Designing a nanobody against a ribosomal protein acetyltransferase

The target is [ribosomal protein bS18]-alanine N-acetyltransferase from Monoglobus pectinilyticus.

Target sequence: MDMIFKPMDESHIDRLLKIEEKCFLGDSWTRLMFESEVKNKISSFIVALSNDEEAILGYCCVWFIADFAEITNIAVSPEFWRQGIGKTILYYIIEKSKKNKCKYINLEVKSTNIAAISLYEKMGFVSVGQRKKYYKDNSDAILMTKDL

Starting nanobody, numbered sequentially along the chain: QVQLVETGGGLVQAGGSLRLSCAASGRTFNIRAMAWFRQAPGTEREFVALIFRLGRTAYADSVKGRFVISRDNDKNMAYLQMNSLKSEDTAIYYCGALVVRGGGENVLAGSALYWGQGTQVTVSS

Modelled complex:
Amino acid sequence: MDMIFKPMDESHIDRLLKIEEKCFLGDSWTRLMFESEVKNKISSFIVALSNDEEAILGYCCVWFIADFAEITNIAVSPEFWRQGIGKTILYYIIEKSKKNKCKYINLEVKSTNIAAISLYEKMGFVSVGQRKKYYKDNSDAILMTKDL
Amino acid sequence: QVQLVETGGGLVQAGGSLRLSCAASGRTFNIRAMAWFRQAPGTEREFVALIFRLGRTAYADSVKGRFVISRDNDKNMAYLQMNSLKSEDTAIYYCGALVVRGGGENVLAGSALYWGQGTQVTVSS
């Protein structure tokens, strides 16, 4: 699927809130949280849009700090799952991080999310740490990093 | 949810030192990182320092070598030791917490950023 990558702006927030509710259930960002990230200088919040810009396919928030990138949020709209959109967004963010001269890119992922971990491993991320019983359901958080 | 309360701000002379504290309460188990940002009047909020739960730190170039961030995970505290203060360090300092969200199993990765109310630091020349 062809897509356009744009910085998040206020025109996207209503649609992002709907995706957030579906992806994060009771832990959704509020409108104020999205608005804050628009103004955050270290944050690169990117939306992946359909070619007509009517649909948000997914999004990623990455912080660029010193010589590393920290993925803080990456999600694909449930309507577009299993179409390679997550991989495409991840490729985009990896390339953007290289352009920002980052030496590493990091993320944390739930240990039970086998599909996401598999994707990250295929993209060259490796596990470098684990937080025991980090999530509400007592599953661990896995810290993964990729050399750039 | 996570609540953050900053303390330790005040008036200090150039060249002096000040130590800020940030107390986190609520679902503090999920805090991935704690950070300090600052905002001077008429500017955007800017990054100052970050510390991850496992101890890795990062600093903005403007404060590197002068500021030290630290964290006490048992007390859910983050600290910012500010040394060799300059007038350009005058700002409201905000504590931030990057909190991992529970989300469904199909979520690739997700965190939320929570902010405290801020504490004023004023550096007089």

All the structures and outcomes we discuss are computational predictions, assessed at the binding interface rather than measured.

1. We begin in CDR3 with Gly102 to Asp, and computed binding goes up. Glycine offers a backbone hydrogen bond to target Asp27. Aspartate instead lies against target Tyr135 and forms a salt bridge with Lys110, which probably outweighs the like charge of nearby target Asp137. This design becomes the incumbent, our best so far and the basis for the next.

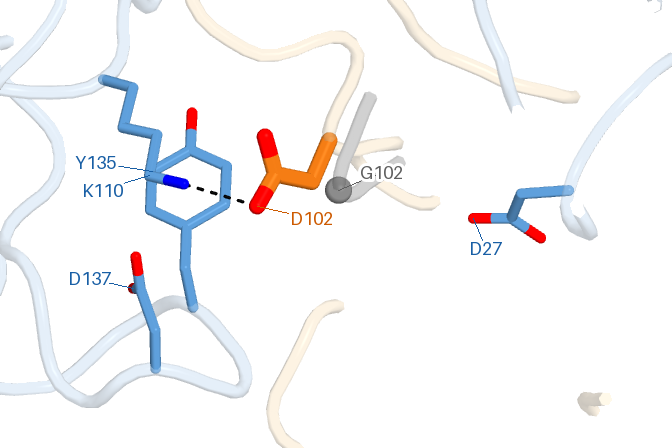
Gly102 to Asp, with the old residue gray, the new one orange, and target Asp27, Lys110, Tyr135 and Asp137 blue. In every panel, a dashed line is a polar contact in that particular model; the description keeps to bonds found in a majority of the models.

2. With Leu98 to Phe, also in CDR3, predicted binding is weaker. Both side chains rest on target Trp63 and Thr72, so the ring finds no new partner, while binder Leu50, Ala109 and Ser111 lose contacts. The extra bulk may disturb its neighbours. We keep leucine.

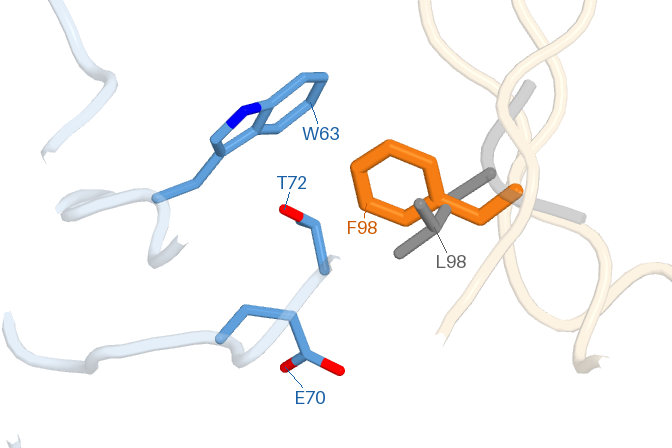
Leu98 to Phe beside target Trp63, Glu70 and Thr72.

3. Ala109 to Val, further along CDR3, comes out ahead in the prediction. Alanine touches target Asn73 and pairs its backbone with Ile74. Valine preserves that pairing and spreads along the target strand from Ile71 to Ile74, suggesting that its branched side chain fills spare room. Binder Gly104 and Asn106 also gain backbone hydrogen bonds. Valine joins the incumbent.

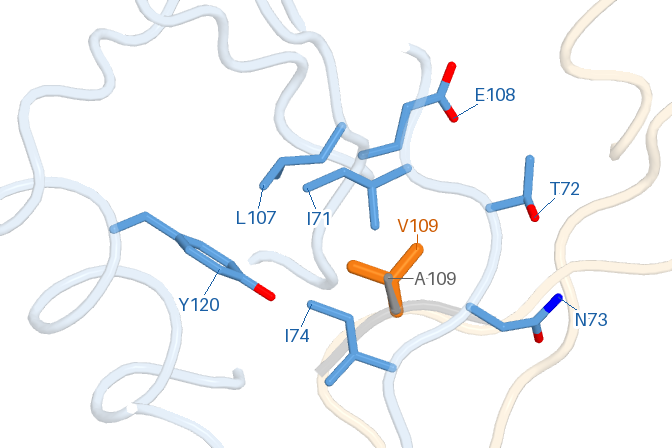
Ala109 to Val among target residues including Ile71, Thr72, Asn73 and Ile74.

4. In CDR1, Arg27 to Tyr makes predicted binding stronger. Arginine forms a salt bridge with target Asp27 but also lies against the positive target Lys136. Tyrosine gives up the bridge and stays against the lysine, so relief from repulsion is a plausible reason for the gain. We carry it forward.

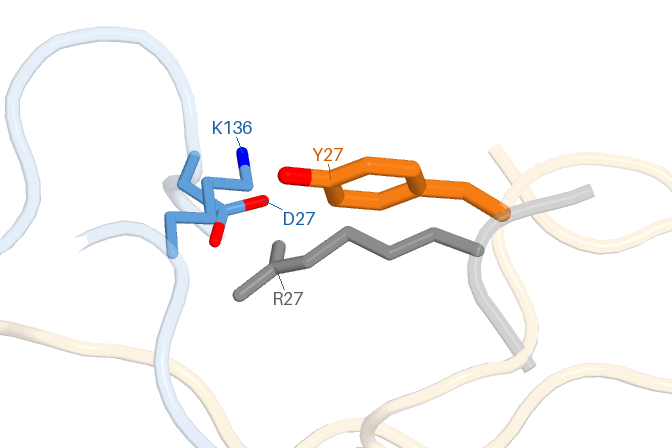
Arg27 to Tyr with target Asp27 and Lys136.

5. Back in CDR3, Arg101 to His sends computed binding sharply down. Histidine still touches target Phe24 and Asp27 and bonds to the latter's backbone. But it loses arginine's salt bridge to target Glu20, hydrogen bond to Asn73 and contact with Trp29. A shorter, mostly neutral side chain apparently cannot span this site. Arginine stays.

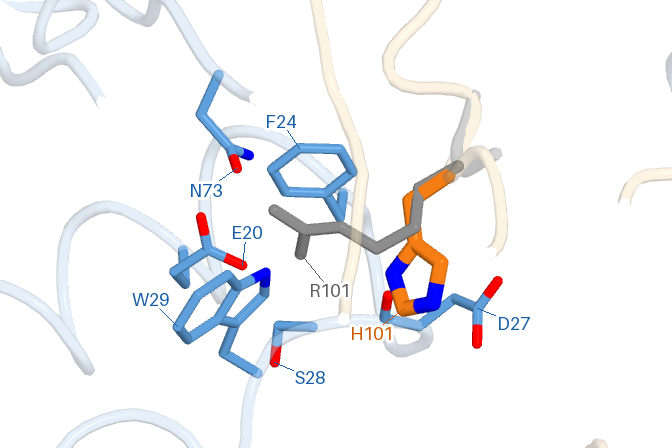
Arg101 to His amid target Glu20, Phe24, Asp27, Trp29 and Asn73.

6. The CDR2 replacement Arg56 to Lys comes out behind in the prediction. Arginine makes a salt bridge with target Glu70, whereas lysine settles against target Phe68 and Tyr104, hydrogen bonding to the tyrosine. The charge is the same, but the new contacts seem not to repay the lost bridge. The incumbent stands.

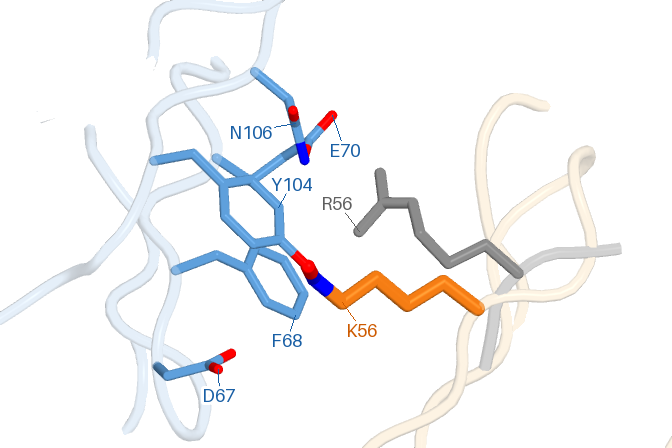
Arg56 to Lys near target Phe68, Glu70 and Tyr104.

7. Phe29 to Gly, in CDR1, leaves computed binding about the same. The ring lies across target Tyr134, Tyr135 and Lys136, while glycine only grazes Tyr134. The contacts do not explain why this loss costs so little. We retain phenylalanine.

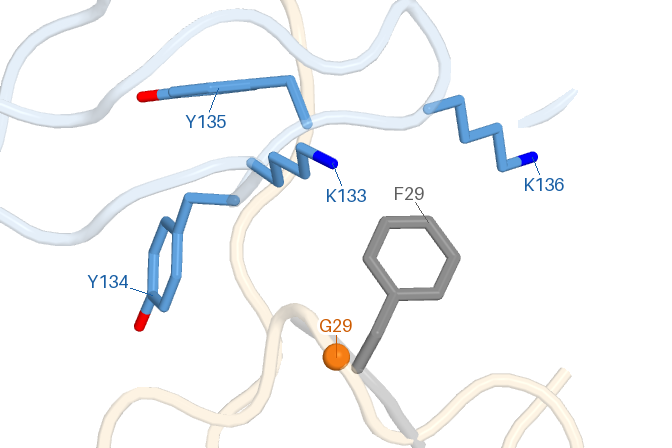
Phe29 to Gly alongside target Tyr134, Tyr135 and Lys136.

8. With Asn106 to Trp in CDR3, the design finishes level in the prediction. Asparagine leans on target Trp81. Tryptophan does too, adding contacts with target Cys23 and Pro78 and a backbone hydrogen bond with Val76. A larger contact surface need not improve a design, and this replacement is set aside.

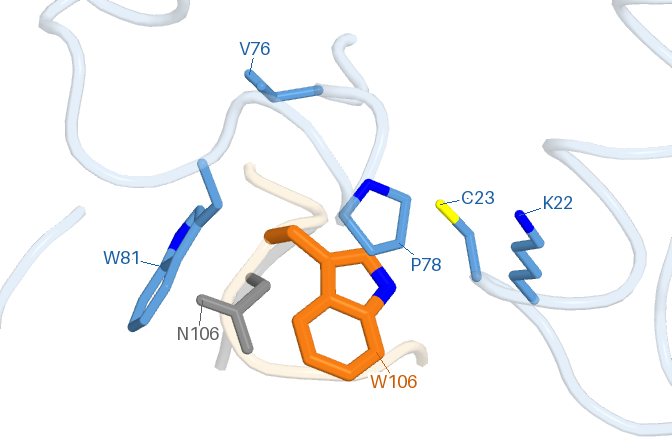
Asn106 to Trp with target Cys23, Val76, Pro78 and Trp81.

9. Next door, Val107 to Glu makes predicted binding far weaker. Valine nestles against target Cys23 and Phe24, its backbone bonded to Asn113. Glutamate loses all of this and only brushes its surroundings, and binder Leu108 loses its backbone pairing with target Ile74. Framework contacts shift as well. A charge in this nonpolar spot probably unsettles the whole pose, and valine remains.

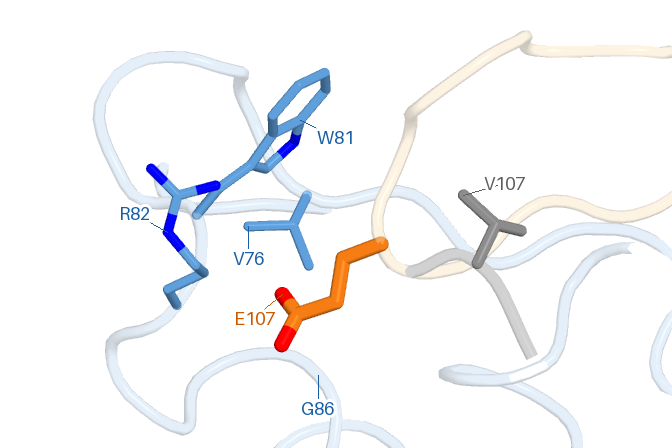
Val107 to Glu, with the old binder overlaid on the new pose, near target Val76, Trp81, Arg82 and Gly86.

10. Ser111 to Leu, still in CDR3, falls far behind in the prediction. Leucine keeps the backbone pairing with target Thr72, but serine's side-chain hydrogen bond to that residue's backbone disappears, as do its backbone bonds to target Trp29 and Asn73. Binder Arg32 loses contacts too. The site seems suited to a small hydroxyl-bearing residue, and we keep serine.

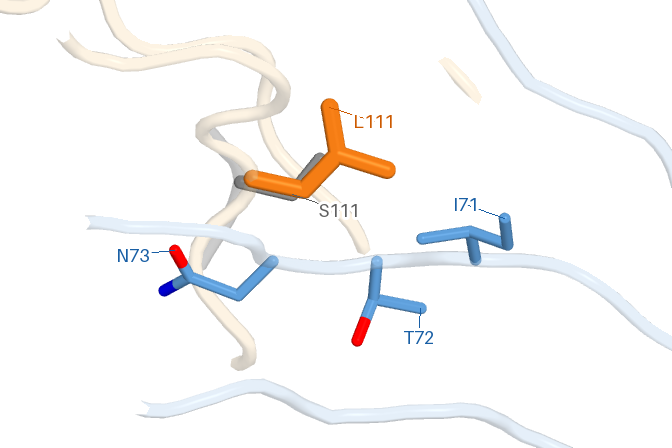
Ser111 to Leu beside target Ile71, Thr72 and Asn73.

11. This design combines Arg53 to Trp in CDR2 with Asn106 to Gly in CDR3, and computed binding goes up. Tryptophan keeps the contact with target Arg131 while removing a meeting of positive charges. Glycine trades contact with target Trp81 for a backbone hydrogen bond with Val76. Binder Phe29 and Ile31 also gain backbone bonds to target Arg131. Charge relief or loop flexibility could each help, but we cannot separate them. Both replacements enter the incumbent.

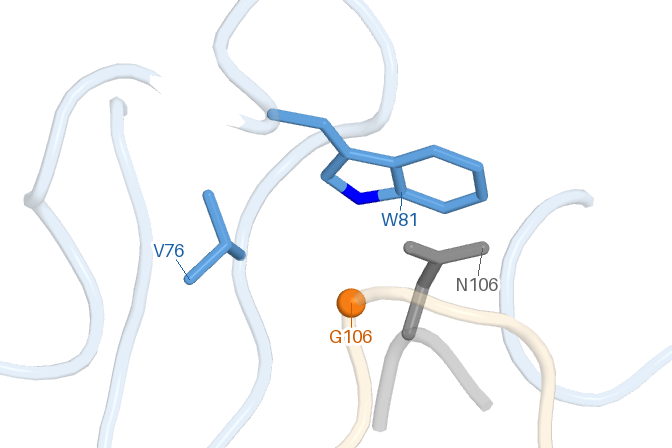
Asn106 to Gly with target Val76 and Trp81.

12. Returning to CDR3 with Ser111 to Asn, we find predicted binding much weaker. Asparagine preserves the backbone bonds to target Thr72 and Asn73, yet loses the bond to Trp29 and serine's side-chain bond to Thr72. Taken with leucine, this suggests that polarity alone is insufficient, and that size and hydroxyl placement matter. Serine stays again.

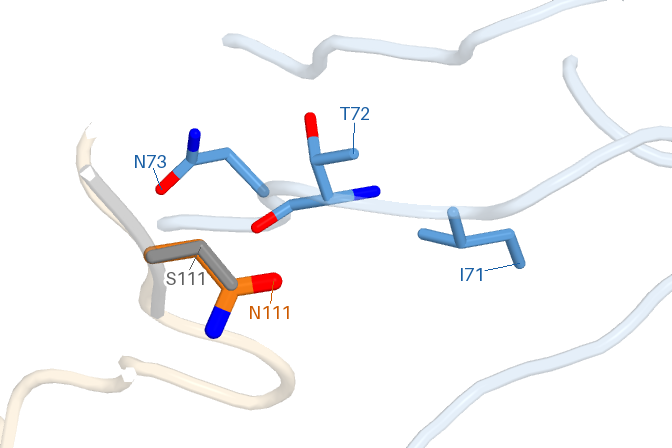
Ser111 to Asn next to target Ile71, Thr72 and Asn73.

13. Trp53 to Tyr, in CDR2, makes no real difference to computed binding. Either ring rests against target Arg131. Tyrosine adds a hydrogen bond to target Tyr134 while binder Asn30 loses its own to that residue, perhaps an even trade. The incumbent keeps tryptophan.

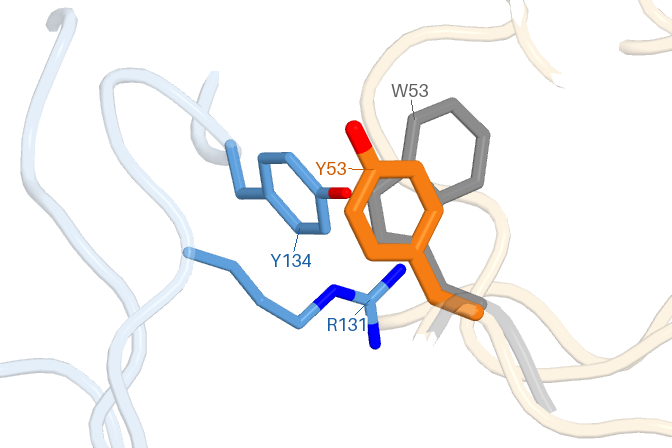
Trp53 to Tyr with target Arg131 and Tyr134.

14. After Asp102 to Glu in CDR3, predicted binding holds steady. Both acids form the salt bridge with target Lys110 and touch Tyr135. Glutamate avoids the close approach to target Asp137, without evident benefit. Negative charge appears to matter more than length here, and aspartate remains.

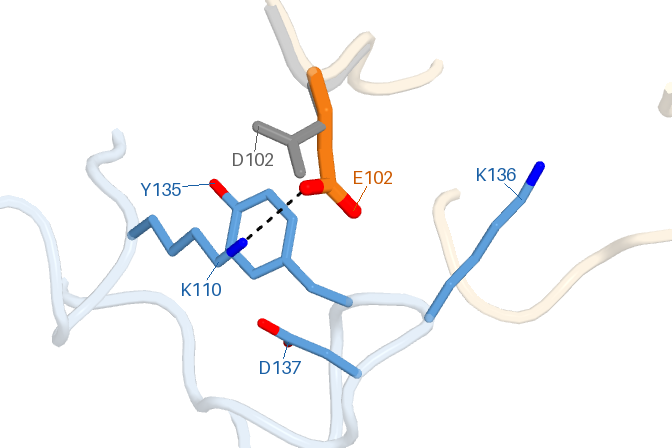
Asp102 to Glu among target Lys110, Tyr135, Lys136 and Asp137.

15. Together in CDR3, Val100 to Pro and Val109 to Phe drive computed binding steeply down. Proline touches target Tyr134 and Tyr135, as valine does. Phenylalanine keeps the backbone pairing with target Ile74 but leaves Ile71 and Asn73 and reaches Glu108. Binder Phe29 and Ile31 lose their bonds to target Arg131. The ring may be too large, or proline may strain the loop; neither is tested alone, and neither is kept.

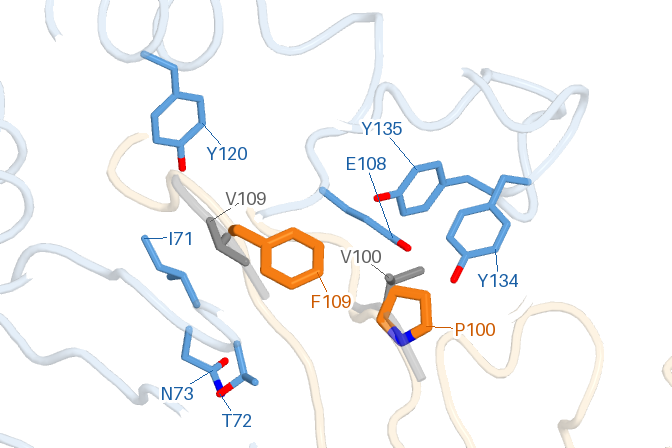
Val100 to Pro and Val109 to Phe, with target Ile71, Thr72, Asn73, Glu108, Tyr134 and Tyr135.

16. Phe29 to Val, in CDR1, roughly ties with the incumbent in the prediction. By now this position contributes a backbone hydrogen bond to target Arg131, which valine also supplies. As with glycine earlier, the side chain seems to matter little. Phenylalanine is retained.

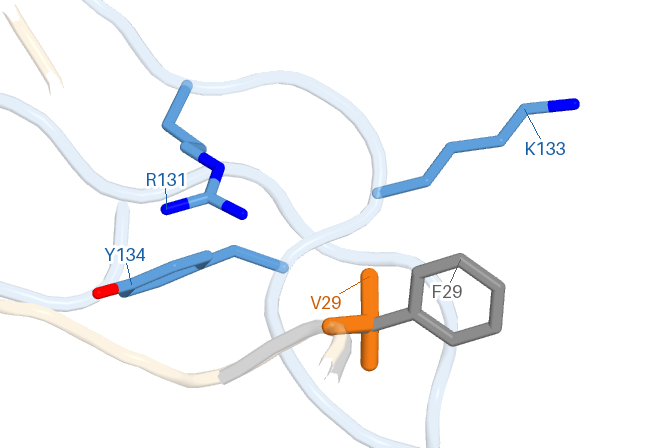
Phe29 to Val near target Arg131, Lys133 and Tyr134.

The best overall is design 11, which carries Arg27 to Tyr, Arg53 to Trp, Gly102 to Asp, Asn106 to Gly and Ala109 to Val. Its predicted binding is far stronger than that of the starting nanobody, and its interface is modelled with confidence.

Final sequence: QVQLVETGGGLVQAGGSLRLSCAASGYTFNIRAMAWFRQAPGTEREFVALIFWLGRTAYADSVKGRFVISRDNDKNMAYLQMNSLKSEDTAIYYCGALVVRDGGEGVLVGSALYWGQGTQVTVSS

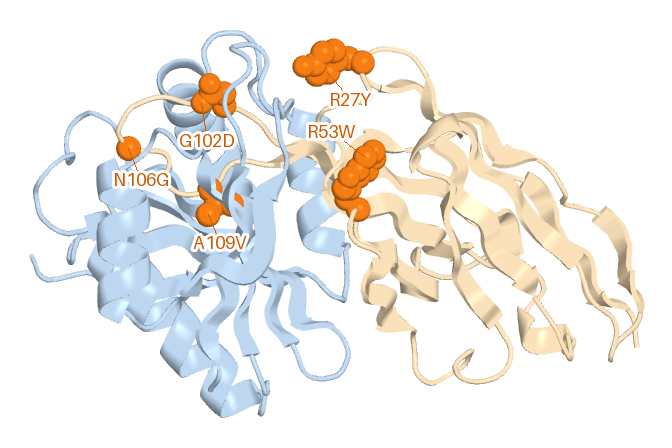
The final complex, with the target pale blue, the binder pale orange, and side chains that differ from the start as orange spheres.

So what does this target want from a binder? The predictions favor a CDR3 that runs along the target strand at Ile71 to Ile74, held by backbone hydrogen bonds from binder Leu108, Val109 and Ser111. On the binder, they favor a modest branched side chain at 109, serine at 111, leucine over phenylalanine at 98, and a nonpolar residue at 107 facing target Cys23 and Phe24.

Around that core, they favor matched charges: binder Arg101 with target Glu20, binder Arg56 with target Glu70, and either acid at binder position 102 with target Lys110. Binder Arg32 also bridges target Glu70 and Glu108, though it is never varied. Facing target Lys136, tyrosine is preferred to arginine at binder position 27. Facing target Arg131, tryptophan and tyrosine serve about equally at 53, although the gain over arginine is seen only alongside Gly106. Binder positions 29 and 106 tolerate very different side chains.

The predictions argue against adding bulk at binder positions 98 and 111, putting an acid at 107, shortening the arginines at 56 and 101, and combining proline at 100 with phenylalanine at 109.